The target was tRNA dimethylallyltransferase from the Bacteroidota/Chlorobiota group.

Target sequence: MNTGAPILTVLGPTASGKSALAIRMARSLGGEILSADSRQCYRGMLIGTSATTPEEQEGIPHHYVQTVSPHASETASSFQQKAASIIEETQSRNTPLIIVGGSTLYLQALLFPLEAALPSEAQHLEALQEEEKSIGLAGLYQKLESVDPAYASQMDGLNRQRILRALDVWMQTGRPFSSFHTQHKQGFDRPTNPLFASQPVFGLFMERAILHERIAARVQTMIDKGLQKEVESLLNDGCSWDSNPMKSVGYREWKPFFEGKATLLETREAIVIATRQYAKRQMTWFRRWPFIQWIQAGGNH

Starting minibinder: MLRYVLFKKGKSYDIDKNDGVSPDEGLAAGILAVAKKNGSEDKIKNTKALKADPEKAERIKRVGERFYKKLIEEEEEEE

In silico complex, binder last:
């Protein structure tokens, strides 16, 4: 019995060719693409993120690319919520979805959802702290026992931070904290999100020397295409160097350049070095996931 | 255009080089093989794209079975 369209994941380091592979997968299956990239989602971050152009998209719908104001603060939680809505919509059309990206935290939030993906609500925490003054921590624990006896019974002693967190989650969702607590003691043997439990997760890797050359060439192409002017446009639009878009690899390296403290060549080299380091961190993270089916990407043939 | 090779334990199985299928059909066959290993093969087989072209779907299924057998052989060698 078929209970939905496929949801495939293509992950890997920057410059590994994952977008091109994802487009081929979508074309082969009649699917659409969801970007799991913490930078490509921002409008105006096209060149420095290598966001797929309309021509490169080949008529395939791309979700979560250039859809968020550069003044917004996207998080793994906000991505997970938007991704869930996109998945629901494509599933309602029985349409395959290819999730492609390199953002380790975004992919983790989607594949291994946690109650901790909900940000704490300051109003809820203030209310609980005020209530604590009158009924004590033991009184808050008794409240937790009434709404989440499974989690309360697992607690060894009165842990204030855990009690407050579990009650905050209850106040936000109306569900027991224990109903979200699936990942805390598990290894990474497979995704805990039921939507992904049997669905393929592909990882691209590339010989280090080839990847490093591709990174250097890509950075030069970005500069040739106008990355400097793209950064200027973001700054003129009111983004500060401390904003999320401008803190990204490929963007933050321009601050010394615009301050007159670095040449264009020095800026290019800084971006290449930072991008290579970013790719290394991505691979270190992904190698911890034994469920990935690895695909070696090579040179042009 | 990048070349893609299904990789495990130093062995490679070129999903772009399969006699009788296009590179995109070879990729779909690799997807099907991994989906079969994971228990989601039917989701791939029941896509509108594959149902619309039964001859293409049969080529993909045939090549996918060859990939699947190779994936299973590699896991047995690990034991």
């Amino acid at each position: 019995m078929n209970t939905g369209a496929p949801i495939l994941t293509v992950l890997g380091p920057t410059a590994s060719g994952k977008s091109a592979l994802a487009i081929r997968m979508a074309r082969s299956l009649g699917g659409e693409i969801l970007s799991a990239d913490s930078r490509q989602c921002y409008r105006g971050m096209l060149i420095g993120t290598s966001a797929t152009t309309p021509e490169e998209q080949e008529g395939i719908p791309h979700h979560y690319v250039q859809t968020v104001s550069p003044h917004a603060s996207e998080t793994a939680s906000s991505f997970q919520q938007k991704a869930a809505s996109i998945i629901e919509e494509t599933q309602s059309r029985n349409t395959p979805l290819i999730i492609v990206g390199g953002s380790t935290l975004y992919l983790q939030a989607l594949l291994f959802p946690l109650e901790a993906a909900l940000p704490s609500e300051a109003q809820h925490l203030e209310a609980l702290q005020e209530e604590e003054k009158s009924i004590g921590l033991a009184g808050l624990y008794q409240k937790l026992e009434s709404v989440d006896p499974a989690y309360a019974s697992q607690m060894d002693g009165l842990n204030r931070q855990r009690i407050l967190r579990a009650l905050d989650v209850w106040m936000q969702t109306g569900r027991p904290f224990s109903s979200f607590h699936t990942q805390h003691k598990q290894g990474f043997d497979r995704p805990t999100n039921p939507l992904f439990a049997s669905q393929p997760v592909f990882g691209l890797f590339m010989e280090r020397a080839i990847l490093h050359e591709r990174i250097a060439a890509r950075v030069q192409t970005m500069i040739d295409k106008g990355l400097q002017k793209e950064v200027e446009s973001l700054l003129n639009d009111g983004c500060s160097w401390d904003s999320n878009p401008m803190k990204s690899v490929g963007y933050r390296e321009w601050k010394p350049f615009f301050e007159g403290k670095a040449t264009l060549l020095e800026t290019r080299e800084a971006i290449v070095i930072a991008t290579r380091q970013y790719a290394k961190r991505q691979m270190t993270w992904f190698r911890r996931w034994p469920f990935i089916q690895w695909i070696q990407a090579g040179g042009n043939h | 255009m990048l070349r893609y090779v299904l990789f495990k334990k130093g062995k490679s199985y070129d999903i772009d080089k399969n006699d009788g299928v296009s590179p995109d059909e070879g990729l779909a066959a690799g997807i099907l093989a991994v989906a079969k290993k994971n228990g989601s093969e039917d989701k791939i087989k029941n896509t509108k794209a594959l149902k619309a072209d039964p001859e293409k779907a049969e080529r993909i299924k045939r090549v996918g079975e060859r990939f699947y057998k190779k994936l299973i052989e590699e896991e047995e060698e690990e034991e």

All structures and binding outcomes here were predicted computationally, and none was measured in an experiment.

## Round 1

Swapped into the starting design, V5H, D16H and D24E left predicted binding about the same. Binder His5 kept the backbone hydrogen bond to target Gln296. His16 and Glu24 gave up the aspartates' salt bridges to target Arg24, and Glu24 also lost the one to Arg27, though it still hydrogen-bonded to Ser28. Those charge pairs therefore seemed dispensable here. The starting design remained the best so far.

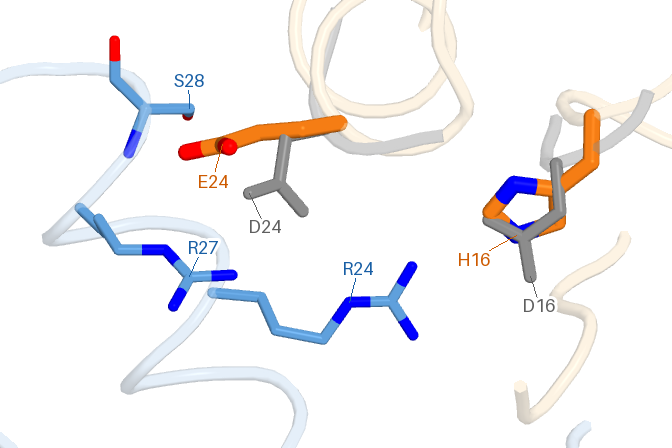
D24E and D16H beside target Arg24, Arg27 and Ser28, with old side chains gray, new ones orange and target residues blue. Each close-up shows one of several predicted models, with close polar atoms joined by dashes; some don't hold up in repeat predictions, and the text doesn't count them.

## Round 2

Next came D16Y, L27Q and I44A. Predicted call: greatly reduced binding, with no reliable placement of the binder. Binder Leu27 had rested against target Leu21, Arg24 and Met25, and Ile44 against Pro6 and Leu29. A polar glutamine and a short alanine plausibly weakened that hydrophobic packing, but Tyr16 could also have contributed.

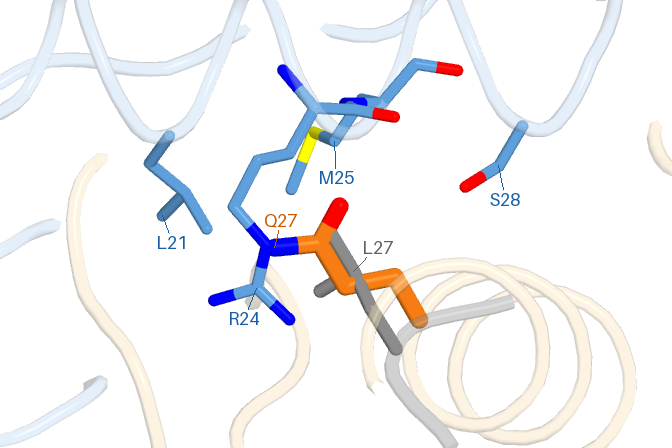
L27Q, overlaid on the earlier pose, with target Leu21, Arg24, Met25 and Ser28.

## Round 3

With D24W, N38A and K43V, the predicted hold on the target was far looser, and the binder's position was uncertain. Tryptophan could not replace binder Asp24's salt bridges and may have been too bulky. Alanine and valine offered less reach where Asn38 had met target Ser198, and Lys43 had met Pro6 and Gln199. No single edit could be blamed.

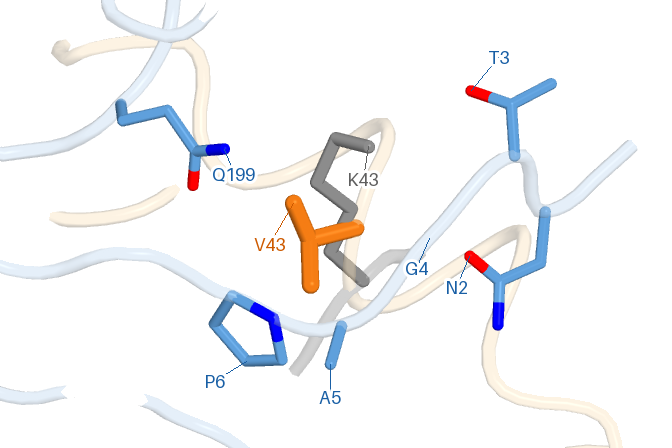
K43V, superimposed on the earlier pose, with target Asn2 through Pro6 and Gln199.

## Round 4

With P23Y, I31V and T47Y in place, the modelled target was engaged much worse than by the best design so far. In the binder's first helix, Val31 kept target Leu8, Met25 and Phe202 but lost Leu29, while Tyr23 traded a backbone hydrogen bond to target Arg24 for packing. Two salt bridges also disappeared. Binder Tyr47 gained a hydrogen bond to the backbone of target Asn94, apparently too little to compensate.

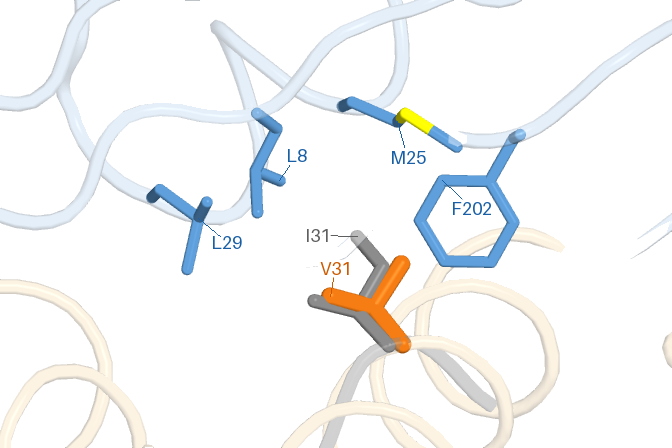
I31V with target Leu8, Met25, Leu29 and Phe202.

## Round 5

Bearing F7L, N38F and N46A, the binder was predicted to bind far less strongly. Its Leu7 kept the strand contacts and added target Gln296, and position 46 had no lasting contact either way. Binder Phe38 lay against target Gln293 instead of Ser198, and binder Ile31, Ser40 and Lys43 each lost a contact. The aromatic ring may have unsettled that end of the helix.

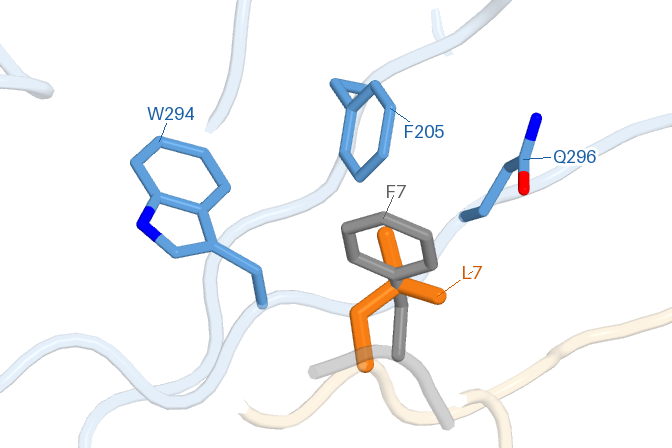
F7L with target Phe205, Trp294 and Gln296.

## Round 6

The L6P, I31A and A49E variant's predicted engagement faded sharply, leaving no trustworthy complex. Proline lacks a backbone NH and could have distorted the binder's first strand. Alanine removed most of Ile31's hydrophobic bulk, and Glu49 put a charge where alanine had touched target Leu29. Any of these could have hurt.

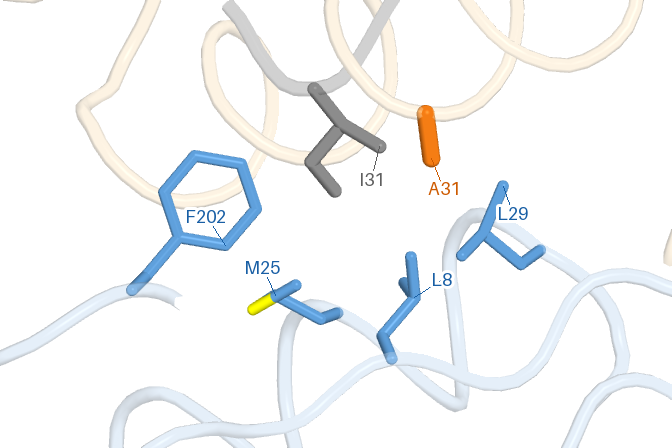
I31A, placed in the earlier pose, with target Leu8, Met25, Leu29 and Phe202.

## Round 7

Introduced together, S12A and S40T did not appreciably alter predicted binding. Binder position 12 stayed off the interface. Thr40 retained serine's hydroxyl, along with its packing and hydrogen bond to the backbone of target Ser198. Binder Asn38 gained a bond to that backbone too, without evident benefit.

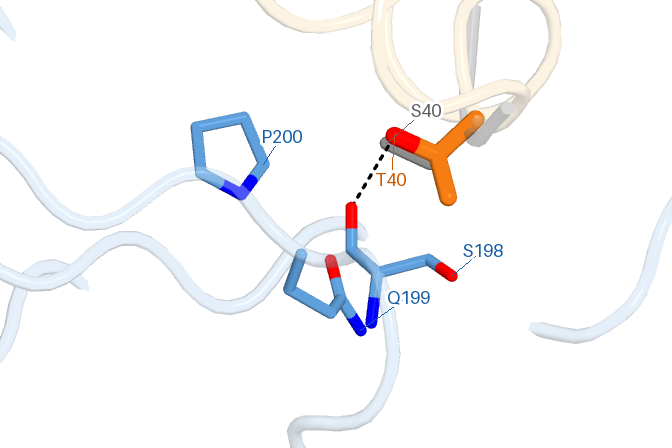
S40T with target Ser198, Gln199 and Pro200.

## Round 8

S12A and K43R followed. Predicted call: essentially no change. Binder Arg43 kept target Pro6 and Gln199, added Asn2, Gly4 and Ala5, and hydrogen-bonded to the Ala5 backbone. Binder Tyr4 meanwhile lost target Leu204. Extra contacts with the target's N-terminal loop were not enough to displace the starting design.

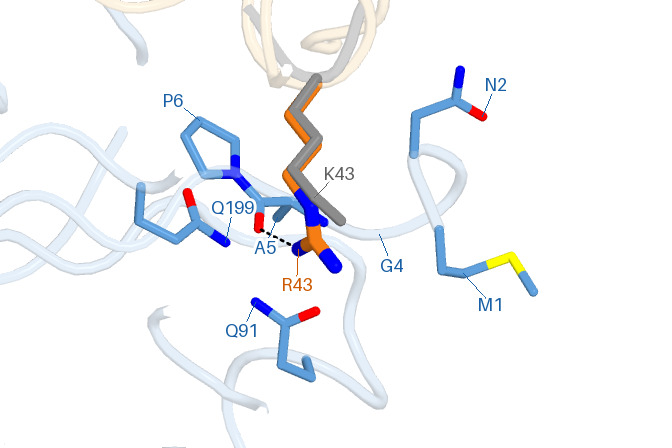
K43R with target Asn2, Gly4, Ala5, Pro6 and Gln199.

## Round 9

The edits were L6F and I31K, and the predicted hold was far looser, with no dependable binding geometry. Lysine brought a charge to the position that had faced target Leu8, Met25, Leu29 and Phe202. Burying it there would probably be costly, although the larger binder Phe6, where leucine had met target Gln293, could not be ruled out.

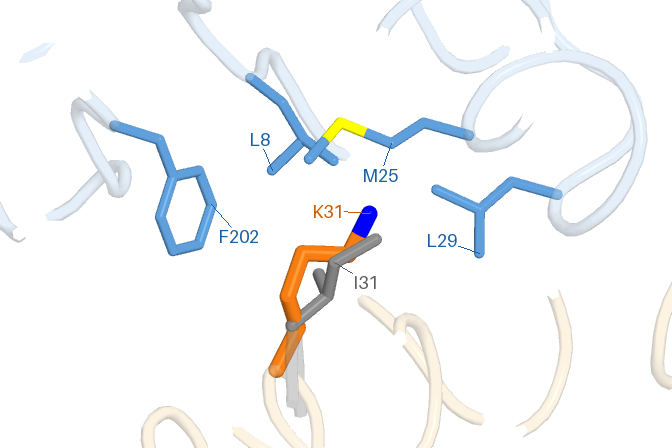
I31K, modelled onto the earlier pose, with target Leu8, Met25, Leu29 and Phe202.

## Round 10

With V5I and K43N, predicted engagement roughly matched the best design so far. Binder Ile5 preserved the main-chain bond to target Gln296. Asn43 lost target Gln199 but kept Pro6, reached Asn2 and hydrogen-bonded to the Gly4 backbone, suggesting that a shorter polar residue could serve here.

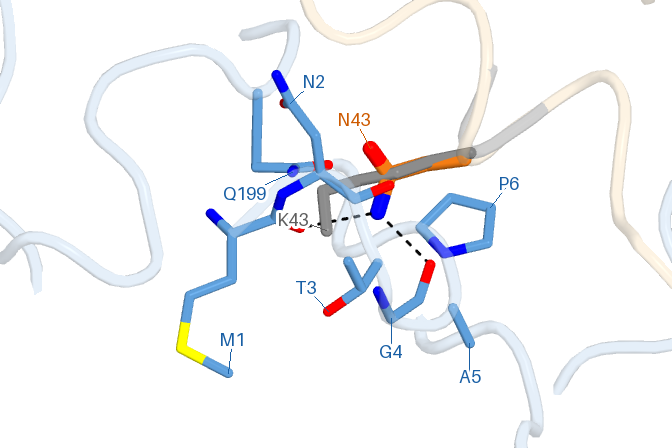
K43N with target Met1 through Pro6 and Gln199.

## Round 11

Carrying F7V and N38L, the binder was predicted to bind more strongly. Its Val7 kept target Phe205 and the backbone bond to Trp294, while adding packing against Trp294 and a hydrogen bond to Gln293. Binder Leu38 spread from target Ser198 to Gln199 and Pro200. Valine suits strands, and leucine suits helices and nonpolar packing, so either could have helped. Both edits were carried forward in the new best design so far.

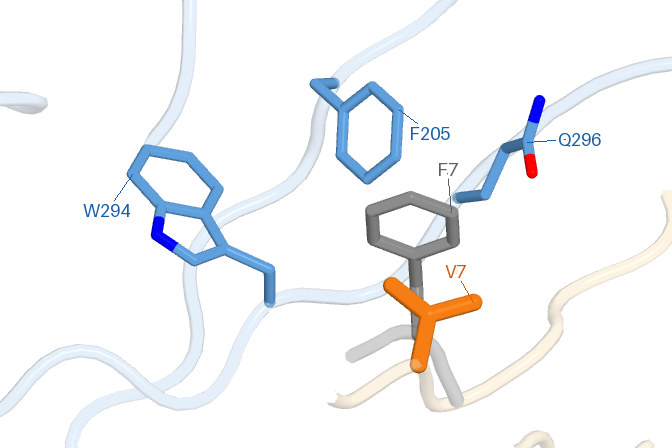
F7V with target Phe205, Trp294 and Gln296.

## Round 12

With V5T and L38G added to that design, predicted engagement weakened. Binder Thr5 kept the backbone bond to target Gln296, but Gly38 only grazed Ser198 and lost Gln199 and Pro200. Binder Tyr4 and Leu6 also shed contacts. Removing leucine's packing and loosening the helix seemed the likelier cause, though L38G was not tested alone.

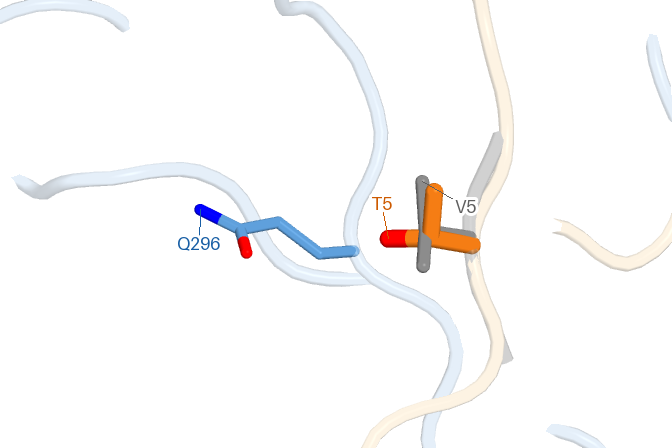
V5T with target Gln296.

## Round 13

Swapped into the best design so far, I15W, L27M and K43S impaired predicted binding. Binder Trp15 reached target Met25, Phe202 and Ile295, which isoleucine had not, and Met27 kept leucine's partners. However, Ser43 retained only target Pro6, binder Leu6 lost target Phe202 and Ile295, and binder Val7 lost its bond to Gln293. The tryptophan may have crowded the strand.

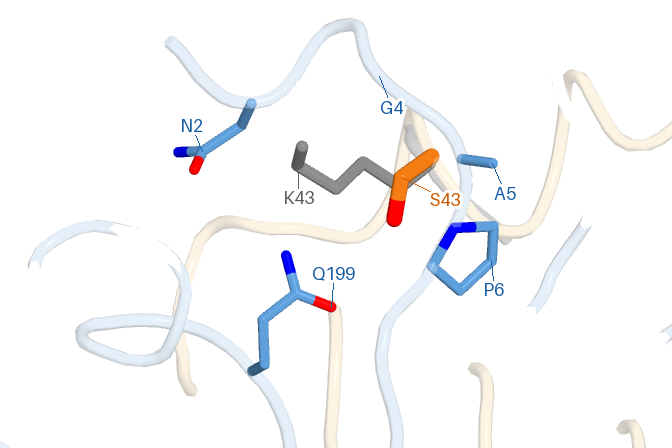
K43S with target Asn2, Gly4, Ala5, Pro6 and Gln199.

## Round 14

The edits were V5F, G30M and K43R. Predicted call: enhanced binding. Binder Phe5 kept its backbone bond and added target His301, while Met30 reached target Phe202, where glycine had made no lasting contact. Arg43 lay along target Asn2 through Pro6, hydrogen-bonding to the Thr3 and Ala5 backbones. Since K43R had made little difference in round 8, the gain may have depended on the other edits. All three were kept.

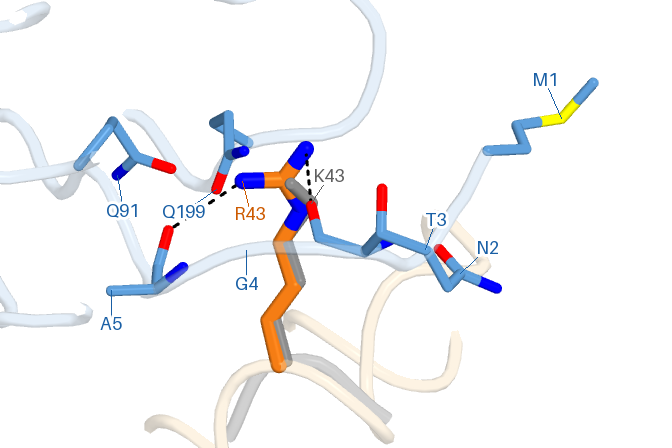
K43R with target Asn2, Thr3, Gly4, Ala5 and Gln199.

## What the predictions favored

The overall best design came from round 14 and carried V5F, F7V, G30M, N38L and K43R, with a confidently modelled interface.

Final sequence: MLRYFLVKKGKSYDIDKNDGVSPDEGLAAMILAVAKKLGSEDRIKNTKALKADPEKAERIKRVGERFYKKLIEEEEEEE

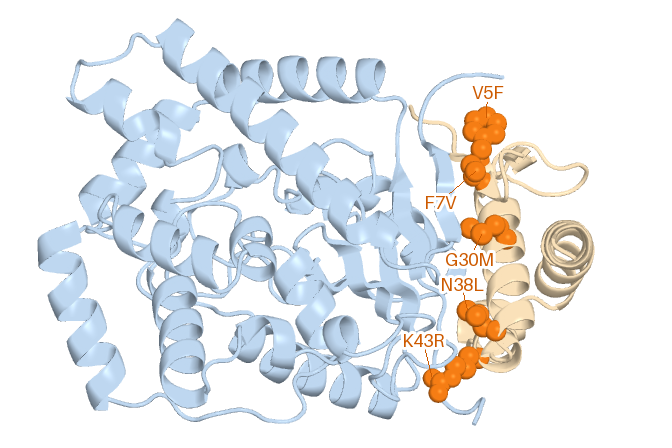
The final complex, with the target pale blue, the binder pale orange and side chains that differ from the start as orange spheres.

The predictions favored a binder strand whose positions 3, 5 and 7 made backbone bonds to target Gly298, Gln296 and Trp294. Position 5 accepted several side chains, and the best design used phenylalanine there and compact valine at 7.

On the binder's first helix, they favored hydrophobic Leu27, Met30, Ile31 and Val34 over the target surface formed by Leu8, Leu21, Met25, Pro200 and Phe202, with Leu38 against Ser198 and Pro200. Position 43 appeared to suit a polar side chain long enough to reach the target's N-terminal backbone. The salt bridges from binder Asp16 and Asp24 looked more negotiable.

Although the edits always came in combinations, the predictions argued against shrinking or charging binder position 31, putting glutamine at 27, placing proline in the strand, or using a tiny or aromatic residue at 38.